# Fitting a minibinder to a flavin reductase

How do we cover a surface where aromatic rings, charged side chains and exposed backbone lie close together? Nonpolar groups gain from burial, but each polar group that loses its water needs a new partner. That is the problem at this site on a flavin reductase from Coriobacteriales.

Here is the target: MDPTVMFKHSYGLYIVSSKDEEGAAACLVNTVTQVTAEPIQVVVSVNKDNVTCGRIAASGHFAVTVLDESADMPFIGRFGFRSSADIDKFEGLSCATDEFGDVYTTDHCCGMCACAVRQTVDAGTHLVFLGEVVETRDLGDGAPMTYSYYHTTLKGKTPPKAASYVAE

And here is our starting minibinder, 72 residues long: MKIRLYPMINSWYTFDTIEQVVAFAEKHPKHMLRGNIVIDSPDPEAVREELAEKLEAKGFPPEDYSFFLIPR

Structure prediction before any mutation:
Amino acid sequence: MDPTVMFKHSYGLYIVSSKDEEGAAACLVNTVTQVTAEPIQVVVSVNKDNVTCGRIAASGHFAVTVLDESADMPFIGRFGFRSSADIDKFEGLSCATDEFGDVYTTDHCCGMCACAVRQTVDAGTHLVFLGEVVETRDLGDGAPMTYSYYHTTLKGKTPPKAASYVAE
Amino acid sequence: MKIRLYPMINSWYTFDTIEQVVAFAEKHPKHMLRGNIVIDSPDPEAVREELAEKLEAKGFPPEDYSFFLIPR
């Protein structure tokens, strides 16, 4: 089996966030897909080791924002490589709250949806959440970021062996 | 110290040592290092230098991955 075939799939880049009684959490994923149109439903796959996974499972809701091409490596790494247990990922960003009380940032994002969890599938290392979209917001005209753009354009700006970012 | 390999943004592998990372890379297809290597360490720059040198010596192209450093 050649697992590098999975790199030929088309993905976007998304922030998934949720708030429960313990607080807000957010993470970066490439695994958001619309699965039905009536009602509008999406799936998202979230690693069980991610704080956000527990927040979604406890609250029964989540917000999704679609990154646009204005996002840079500091922004991506904040959501993708840091833990909500360690930092407030929303600090210093423009943020809003959806109908469920989930926080999302409007910075570097071109759209959002607020989702109610309908089903959860345990995929071993990840939970897959099926969410019904109950609220949407157009956040602007930025070009939606693709996973290919992230790997070829953003990472290609870093010299070989150098760090793309050093967190504070 | 933790080193995390992210061949995909939504999935990663965690290691405690540089040697474990190099052994993992040698055991898997060469493109499993495609992505970000996150170094969470008191001196992540020193870890980056040693790891990058060892990976290049083993024939892993440095163009396939990039480092994200988290100083502790």
């Amino acid at each position: 089996m050649d697992p590098t075939v999975m790199f030929k799939h088309s993905y976007g880049l998304y922030i998934v966030s949720s708030k429960d009684e313990e607080g807000a959490a957010a993470c970066l994923v490439n695994t958001v897909t619309q699965v039905t149109a009536e009602p509008i439903q999406v799936v998202v796959s979230v690693n069980k080791d991610n704080v956000t996974c527990g927040r979604i499972a406890a609250s029964g809701h989540f917000a999704v924002t679609v990154l646009d091409e204005s996002a840079d490596m500091p922004f991506i790494g904040r959501f993708g490589f840091r833990s909500s247990a360690d930092i407030d990922k929303f600090e210093g960003l423009s943020c809003a709250t959806d109908e469920f009380g989930d926080v999302y940032t409007t910075d570097h994002c071109c759209g959002m949806c607020a989702c109610a969890v309908r089903q959860t599938v345990d995929a071993g290392t990840h939970l897959v959440f099926l969410g019904e979209v109950v609220e949407t917001r157009d956040l602007g005209d930025g070009a939606p970021m693709t996973y290919s753009y992230y790997h070829t354009t953003l990472k290609g700006k870093t010299p070989p062996k150098a760090a793309s970012y050093v967190a504070e | 110290m933790k080193i995390r390999l992210y061949p995909m943004i939504n999935s990663w592998y965690t290691f405690d040592t540089i040697e474990q990372v190099v052994a993992f890379a040698e055991k898997h297809p060469k493109h499993m290092l495609r992505g970000n290597i996150v170094i969470d360490s008191p001196d992540p720059e020193a870890v980056r230098e040693e790891l990058a040198e060892k990976l290049e010596a083993k024939g892993f192209p440095p163009e396939d991955y990039s480092f994200f450093l988290i100083p502790r």

Every structure and outcome here is computed, not measured. We compare each mutant with the reference, the best design so far, and substitutions are always in the binder.

## Beside the target's helices

We begin with R34L/N36D. The binder's loop residue R34 rests on target F7, while strand residue N36 touches target F81 and hydrogen-bonds to Y150. With both substitutions, predicted binding appears enhanced, and this mutant becomes the reference.

D36 keeps those contacts and adds a salt bridge to target K155, while L34 meets target H151 through packing and a backbone hydrogen bond. Charge pairing plausibly helps, though we cannot divide the credit.

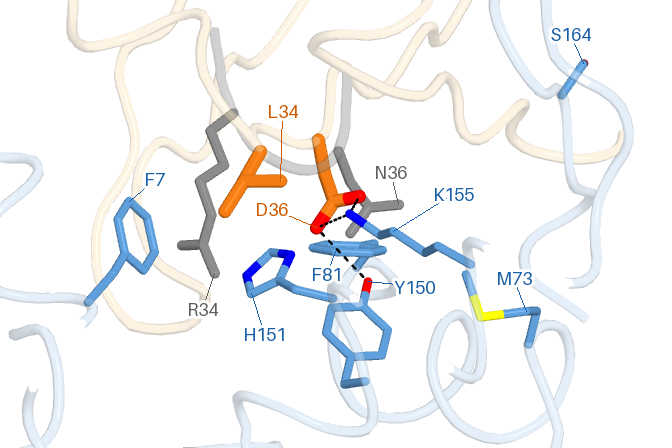
R34L/N36D near target F7, H151 and K155, with old side chains gray, new ones orange and target residues blue. Each close-up shows one of several predicted models, with close polar atoms joined by dashes; the description keeps to bonds found in a majority of the models.

## The strand pairing and nearby loops

Now take R4F/E45Q/L69P. Binder R4 hydrogen-bonds to the backbone of target F81, helical E45 grazes target S164, and L69 pairs backbone to backbone with target Y165 and A167. The combination is predicted to be strongly detrimental to binding, so we keep the reference.

F4 finds no lasting partner, and P69 loses the pairing. Proline lacks the amide hydrogen a strand donates, making it a likely culprit, though it never appears here alone.

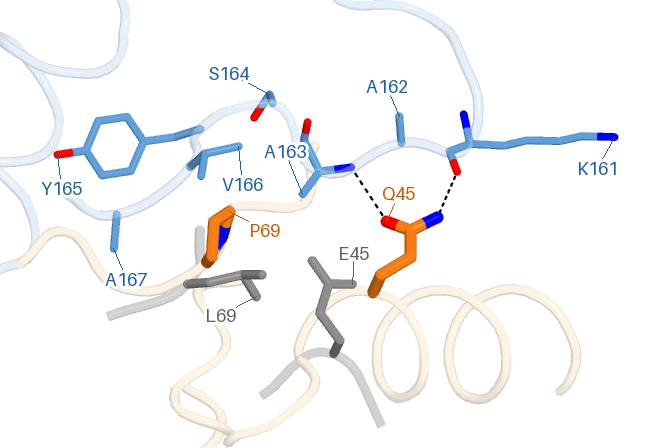
L69P and E45Q along target residues K161 to A167.

In N10Q/P62W, both sites lie in loops. Binder N10 touches target V29 and T31 and hydrogen-bonds with S45 and H126; binder P62 leans on target K161. Here the pair lowers predicted binding and is set aside.

W62 still meets K161, while Q10 keeps the H126 bond but trades S45 for the backbone of target L28 and N47. The longer amide may fit less comfortably, or the bulky tryptophan may be responsible.

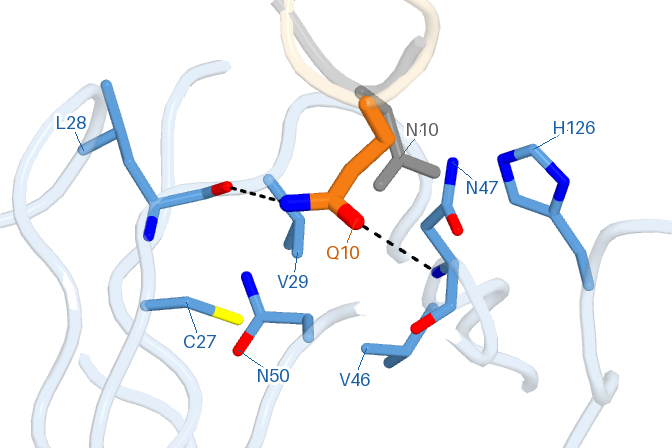
N10Q among target L28, V29, N47 and H126.

What about W12F? The binder's loop tryptophan lies against target N47 and D49. This substitution leaves modelled affinity about the same, and the reference stands. The smaller ring only brushes those residues, suggesting that close packing here contributes little in this background.

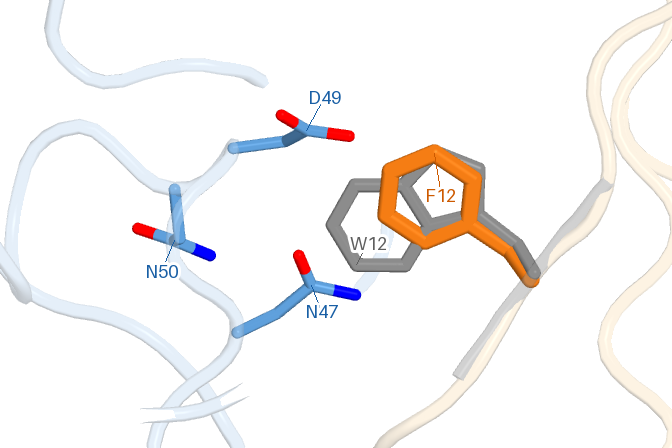
W12F beside target N47, D49 and N50.

W12L/I70Y changes that same tryptophan along with I70, a loop residue resting on target R82. In their presence, predicted binding appears diminished, and we keep neither.

L12 scarcely reaches target N47, whereas Y70 hydrogen-bonds to the backbone of target G77 and spreads over F81, R82, Y165 and A167. Added contacts evidently guarantee nothing. Position 12 may prefer a ring, but either substitution could carry the cost.

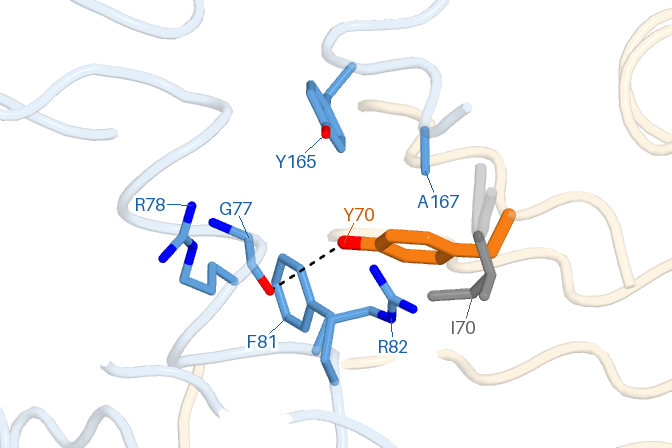
I70Y near target G77, F81, R82 and Y165.

## The target's amino terminus and F81

K30Y replaces a loop lysine that touches target D2, P3 and T4, forming a salt bridge with D2. It is predicted to be neutral for binding, so lysine stays.

Y30 retains P3 and T4 but loses the bridge, which may be worth little if water competes for the charges. Binder M8 also loses its packing, without an evident net penalty.

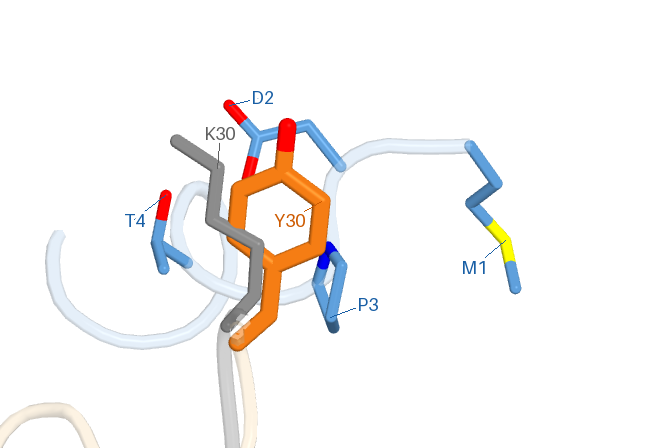
K30Y beside target D2, P3 and T4.

Y6F removes just a hydroxyl from a first-strand residue that sits against target F81. Here the substitution raises computed binding, giving us a new reference.

F6 touches the same partner, so the contacts do not explain the gain. Perhaps the hydroxyl was shedding water without a compensating hydrogen bond.

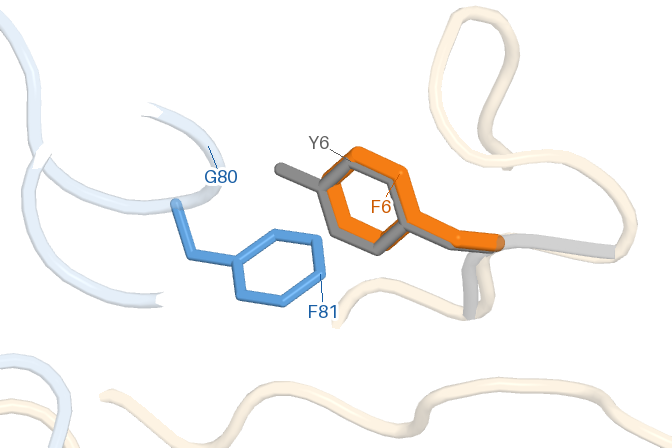
Y6F next to target G80 and F81.

## The loop after the first strand

Consider N10A/L34I. Binder N10 hydrogen-bonds with target T31, S45 and H126, and binder L34 contacts target F7 and H151. The pair compromises predicted affinity and is dropped.

A10 keeps only its backbone bond to H126, and I34 keeps only F7. Both losses could matter: alanine has no polar side chain, and isoleucine branches close to the backbone, which can reshape a loop.

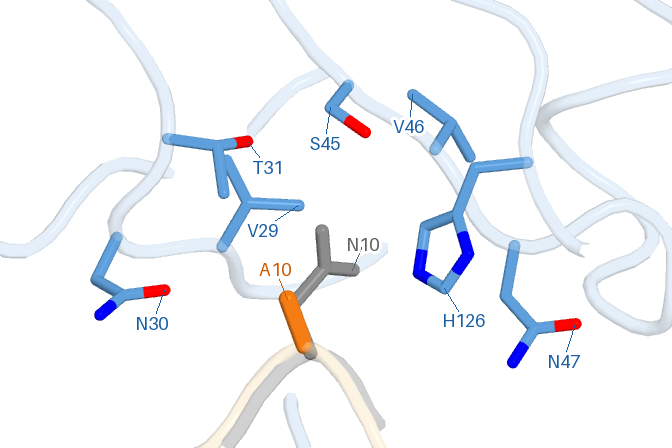
N10A among target V29, T31, S45 and H126.

Next door, I9Q alters an isoleucine nestled among target L13, L28, V29, N30, F81, Y147 and Y150. With glutamine present, modelled binding appears diminished, so isoleucine remains.

Q9 preserves the backbone hydrogen bond to Y147 but loses L13, F81 and Y150. A polar amide probably suits this largely hydrophobic pocket poorly.

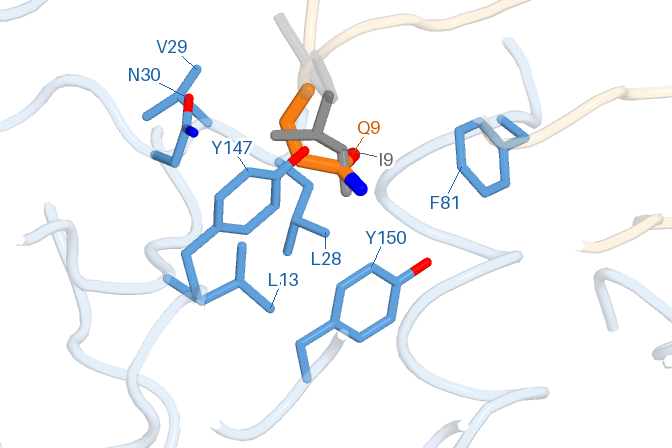
I9Q surrounded by target L13, L28, F81, Y147 and Y150.

M8G removes a side chain lying across target M6, F7, Y11 and Y147. Relative to the reference, it is expected to be detrimental to binding, and we leave it behind.

G8 merely skims Y147. Lost packing is a tempting explanation, but M8 also disengages in the neutral K30Y mutant, so glycine's added flexibility may matter too.

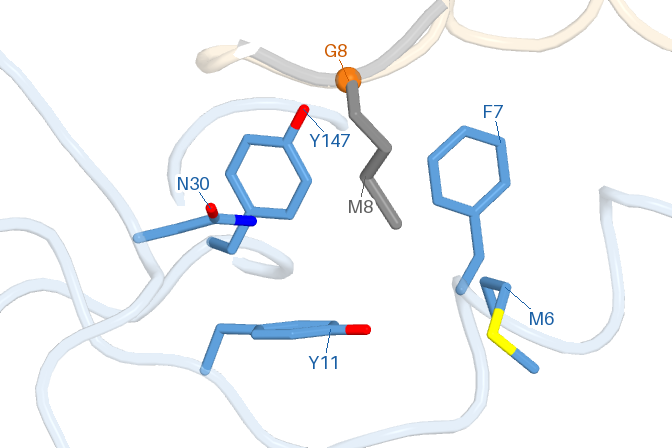
M8G near target M6, F7, Y11 and Y147.

## The fourth strand and second helix

In F68P/P71G, the binder's strand residue F68 starts against target M73, G77, F81 and Y165, and loop residue P71 against target R82, V166 and A167. Here the substitutions lower predicted binding, and the reference holds.

P68 keeps F81 and makes a backbone bond with Y165, but the remaining packing disappears, and G71 hardly reaches A167. We probably leave a broad nonpolar patch underfilled.

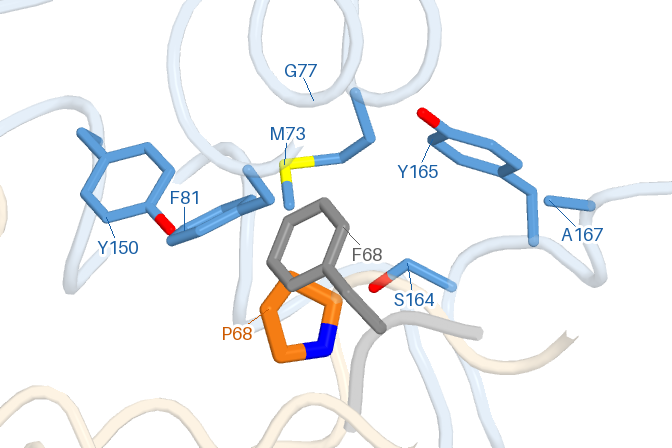
F68P facing target M73, G77, F81 and Y165.

S11N/L34H/F68W revisits that phenylalanine, along with loop residue S11, which lightly contacts target N47 and H126, and L34, which lies on target F7 and H151. This combination boosts predicted affinity and becomes the reference.

N11 hydrogen-bonds to N47 and rests on H126. H34 keeps both packing partners, with its backbone bond now going to target K155. W68 holds the phenylalanine's partners and extends to target V166 and A167. The larger ring plausibly fills the patch better, although all three substitutions may contribute.

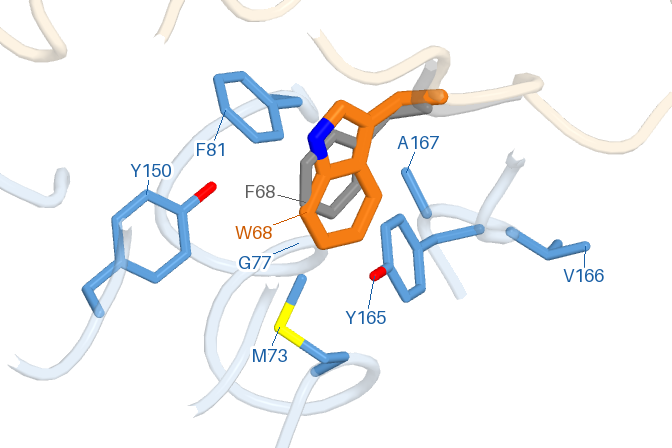
F68W among target M73, F81, Y165, V166 and A167.

R48P changes a second-helix arginine that only grazes target A162 and S164. In its presence, computed binding appears sharply diminished, and we retain arginine.

P48 is similarly peripheral, brushing target K161 and A163, so local contacts explain little. Proline probably distorts the helix and shifts the binder; consistent with that, binder N11 loses its bond to target N47.

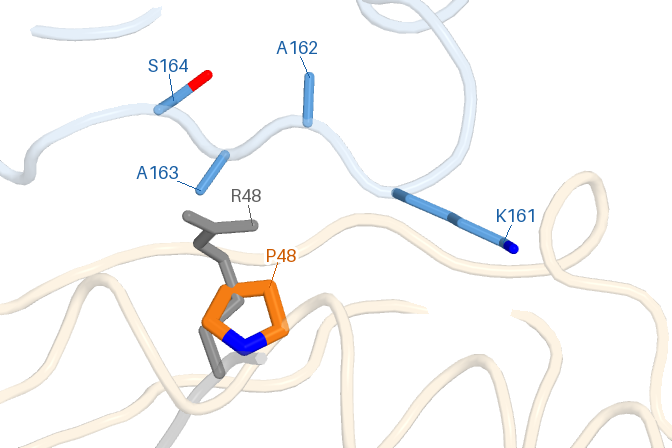
R48P beside target residues K161 to S164.

## Around target N47

Now F6V/N10D. In this reference, binder F6 touches target F81, while N10 touches target T31 and bonds through its backbone to H126. The pair is predicted to be beneficial for binding, and we carry it forward.

V6 still reaches F81. D10 keeps the H126 bond, settles against target V29 and N47, and hydrogen-bonds with N47 and N50. A short carboxylate may suit these donors, though neither substitution is tested alone.

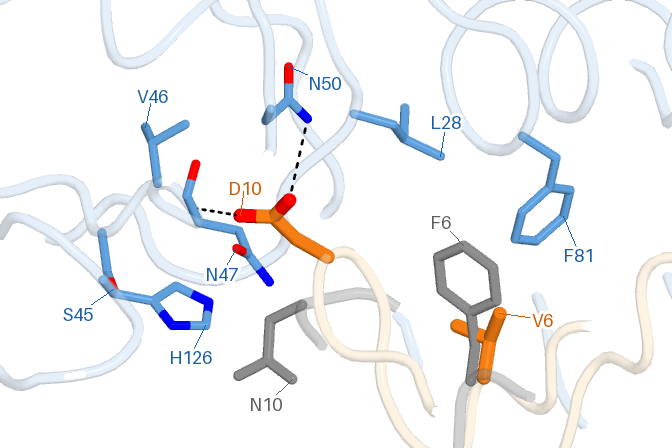
F6V/N10D with target N47, N50, F81 and H126.

W12Y/R48L changes the tryptophan on target N47 and D49, and the arginine, which now hydrogen-bonds to target S164. Together they severely compromise predicted affinity, and the reference is unchanged.

The binder cannot be placed reliably, so we have no contacts to interpret. Both mutants that replace R48 fare badly, hinting at a structural role, but tyrosine could share the blame.

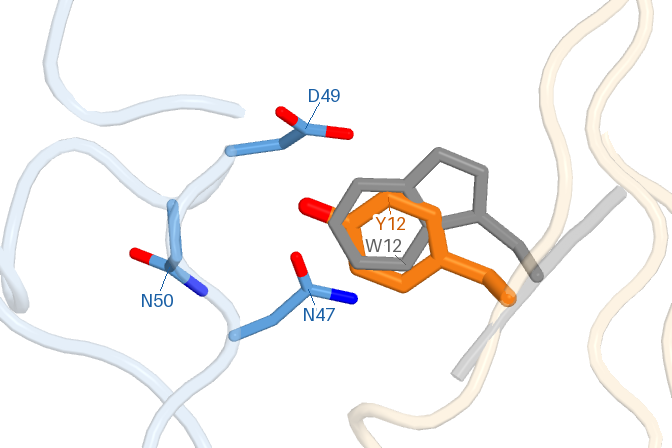
W12Y with target N47, D49 and N50.

I9L/W12F pairs a change at that tryptophan with one at I9, which touches target L28, V29, F81 and Y147. With these substitutions, predicted binding appears diminished, and neither is kept.

F12 holds target N47 and D49. L9 gains target L13 and N30 but loses L28, F81 and the backbone bond to Y147. Since W12F alone is neutral in an earlier background, leucine's different shape is the likelier cause.

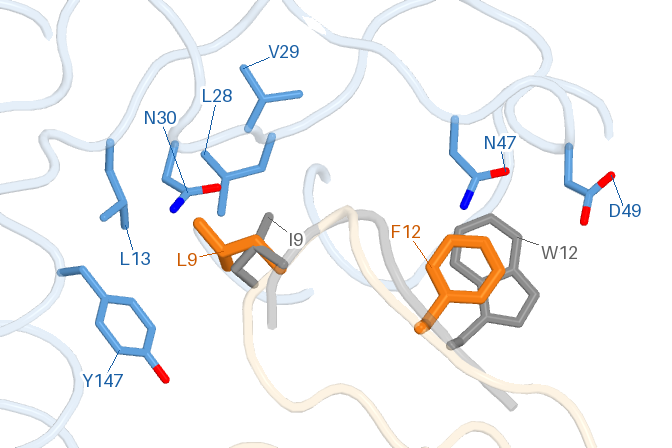
I9L/W12F near target L13, L28, N47, D49 and Y147.

## What this target wants

The best design is the reference established by F6V/N10D. Relative to the start it carries Y6V/N10D/S11N/R34H/N36D/F68W, with far better predicted binding and a confidently modelled interface.

Its sequence is: MKIRLVPMIDNWYTFDTIEQVVAFAEKHPKHMLHGDIVIDSPDPEAVREELAEKLEAKGFPPEDYSFWLIPR

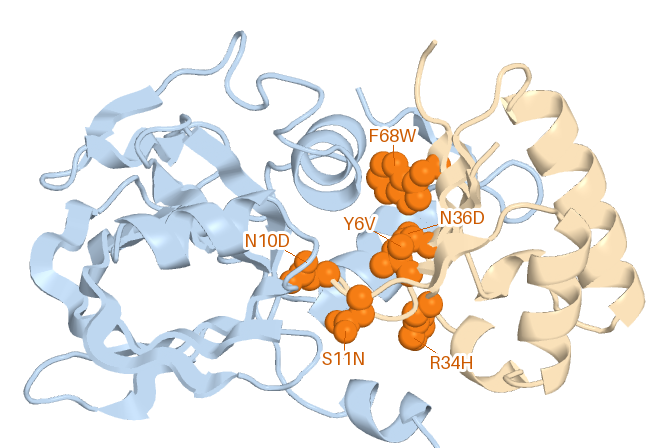
The whole final complex, with the target pale blue, the binder pale orange and side chains that differ from the start as orange spheres.

The predictions favor a nonpolar center: methionine at binder position 8 against target F7 and Y147, isoleucine at 9 beside target L28 and V29, a hydrophobic side chain at 6 on target F81, and a large aromatic at 68 reaching target M73 and Y165. Binder residues 67 and 69 pair their backbone with target A163, Y165 and A167.

Around that center, on evidence from combined substitutions, they favor aspartate at 10 near target N47 and N50, aspartate at 36 opposite target K155, a residue at 34 that reaches target H151, and tryptophan at 12, where phenylalanine can be tolerated.

They disfavor glycine at 8, glutamine and probably leucine at 9, proline in the pairing strand, and replacing binder R48, however little of the target it touches.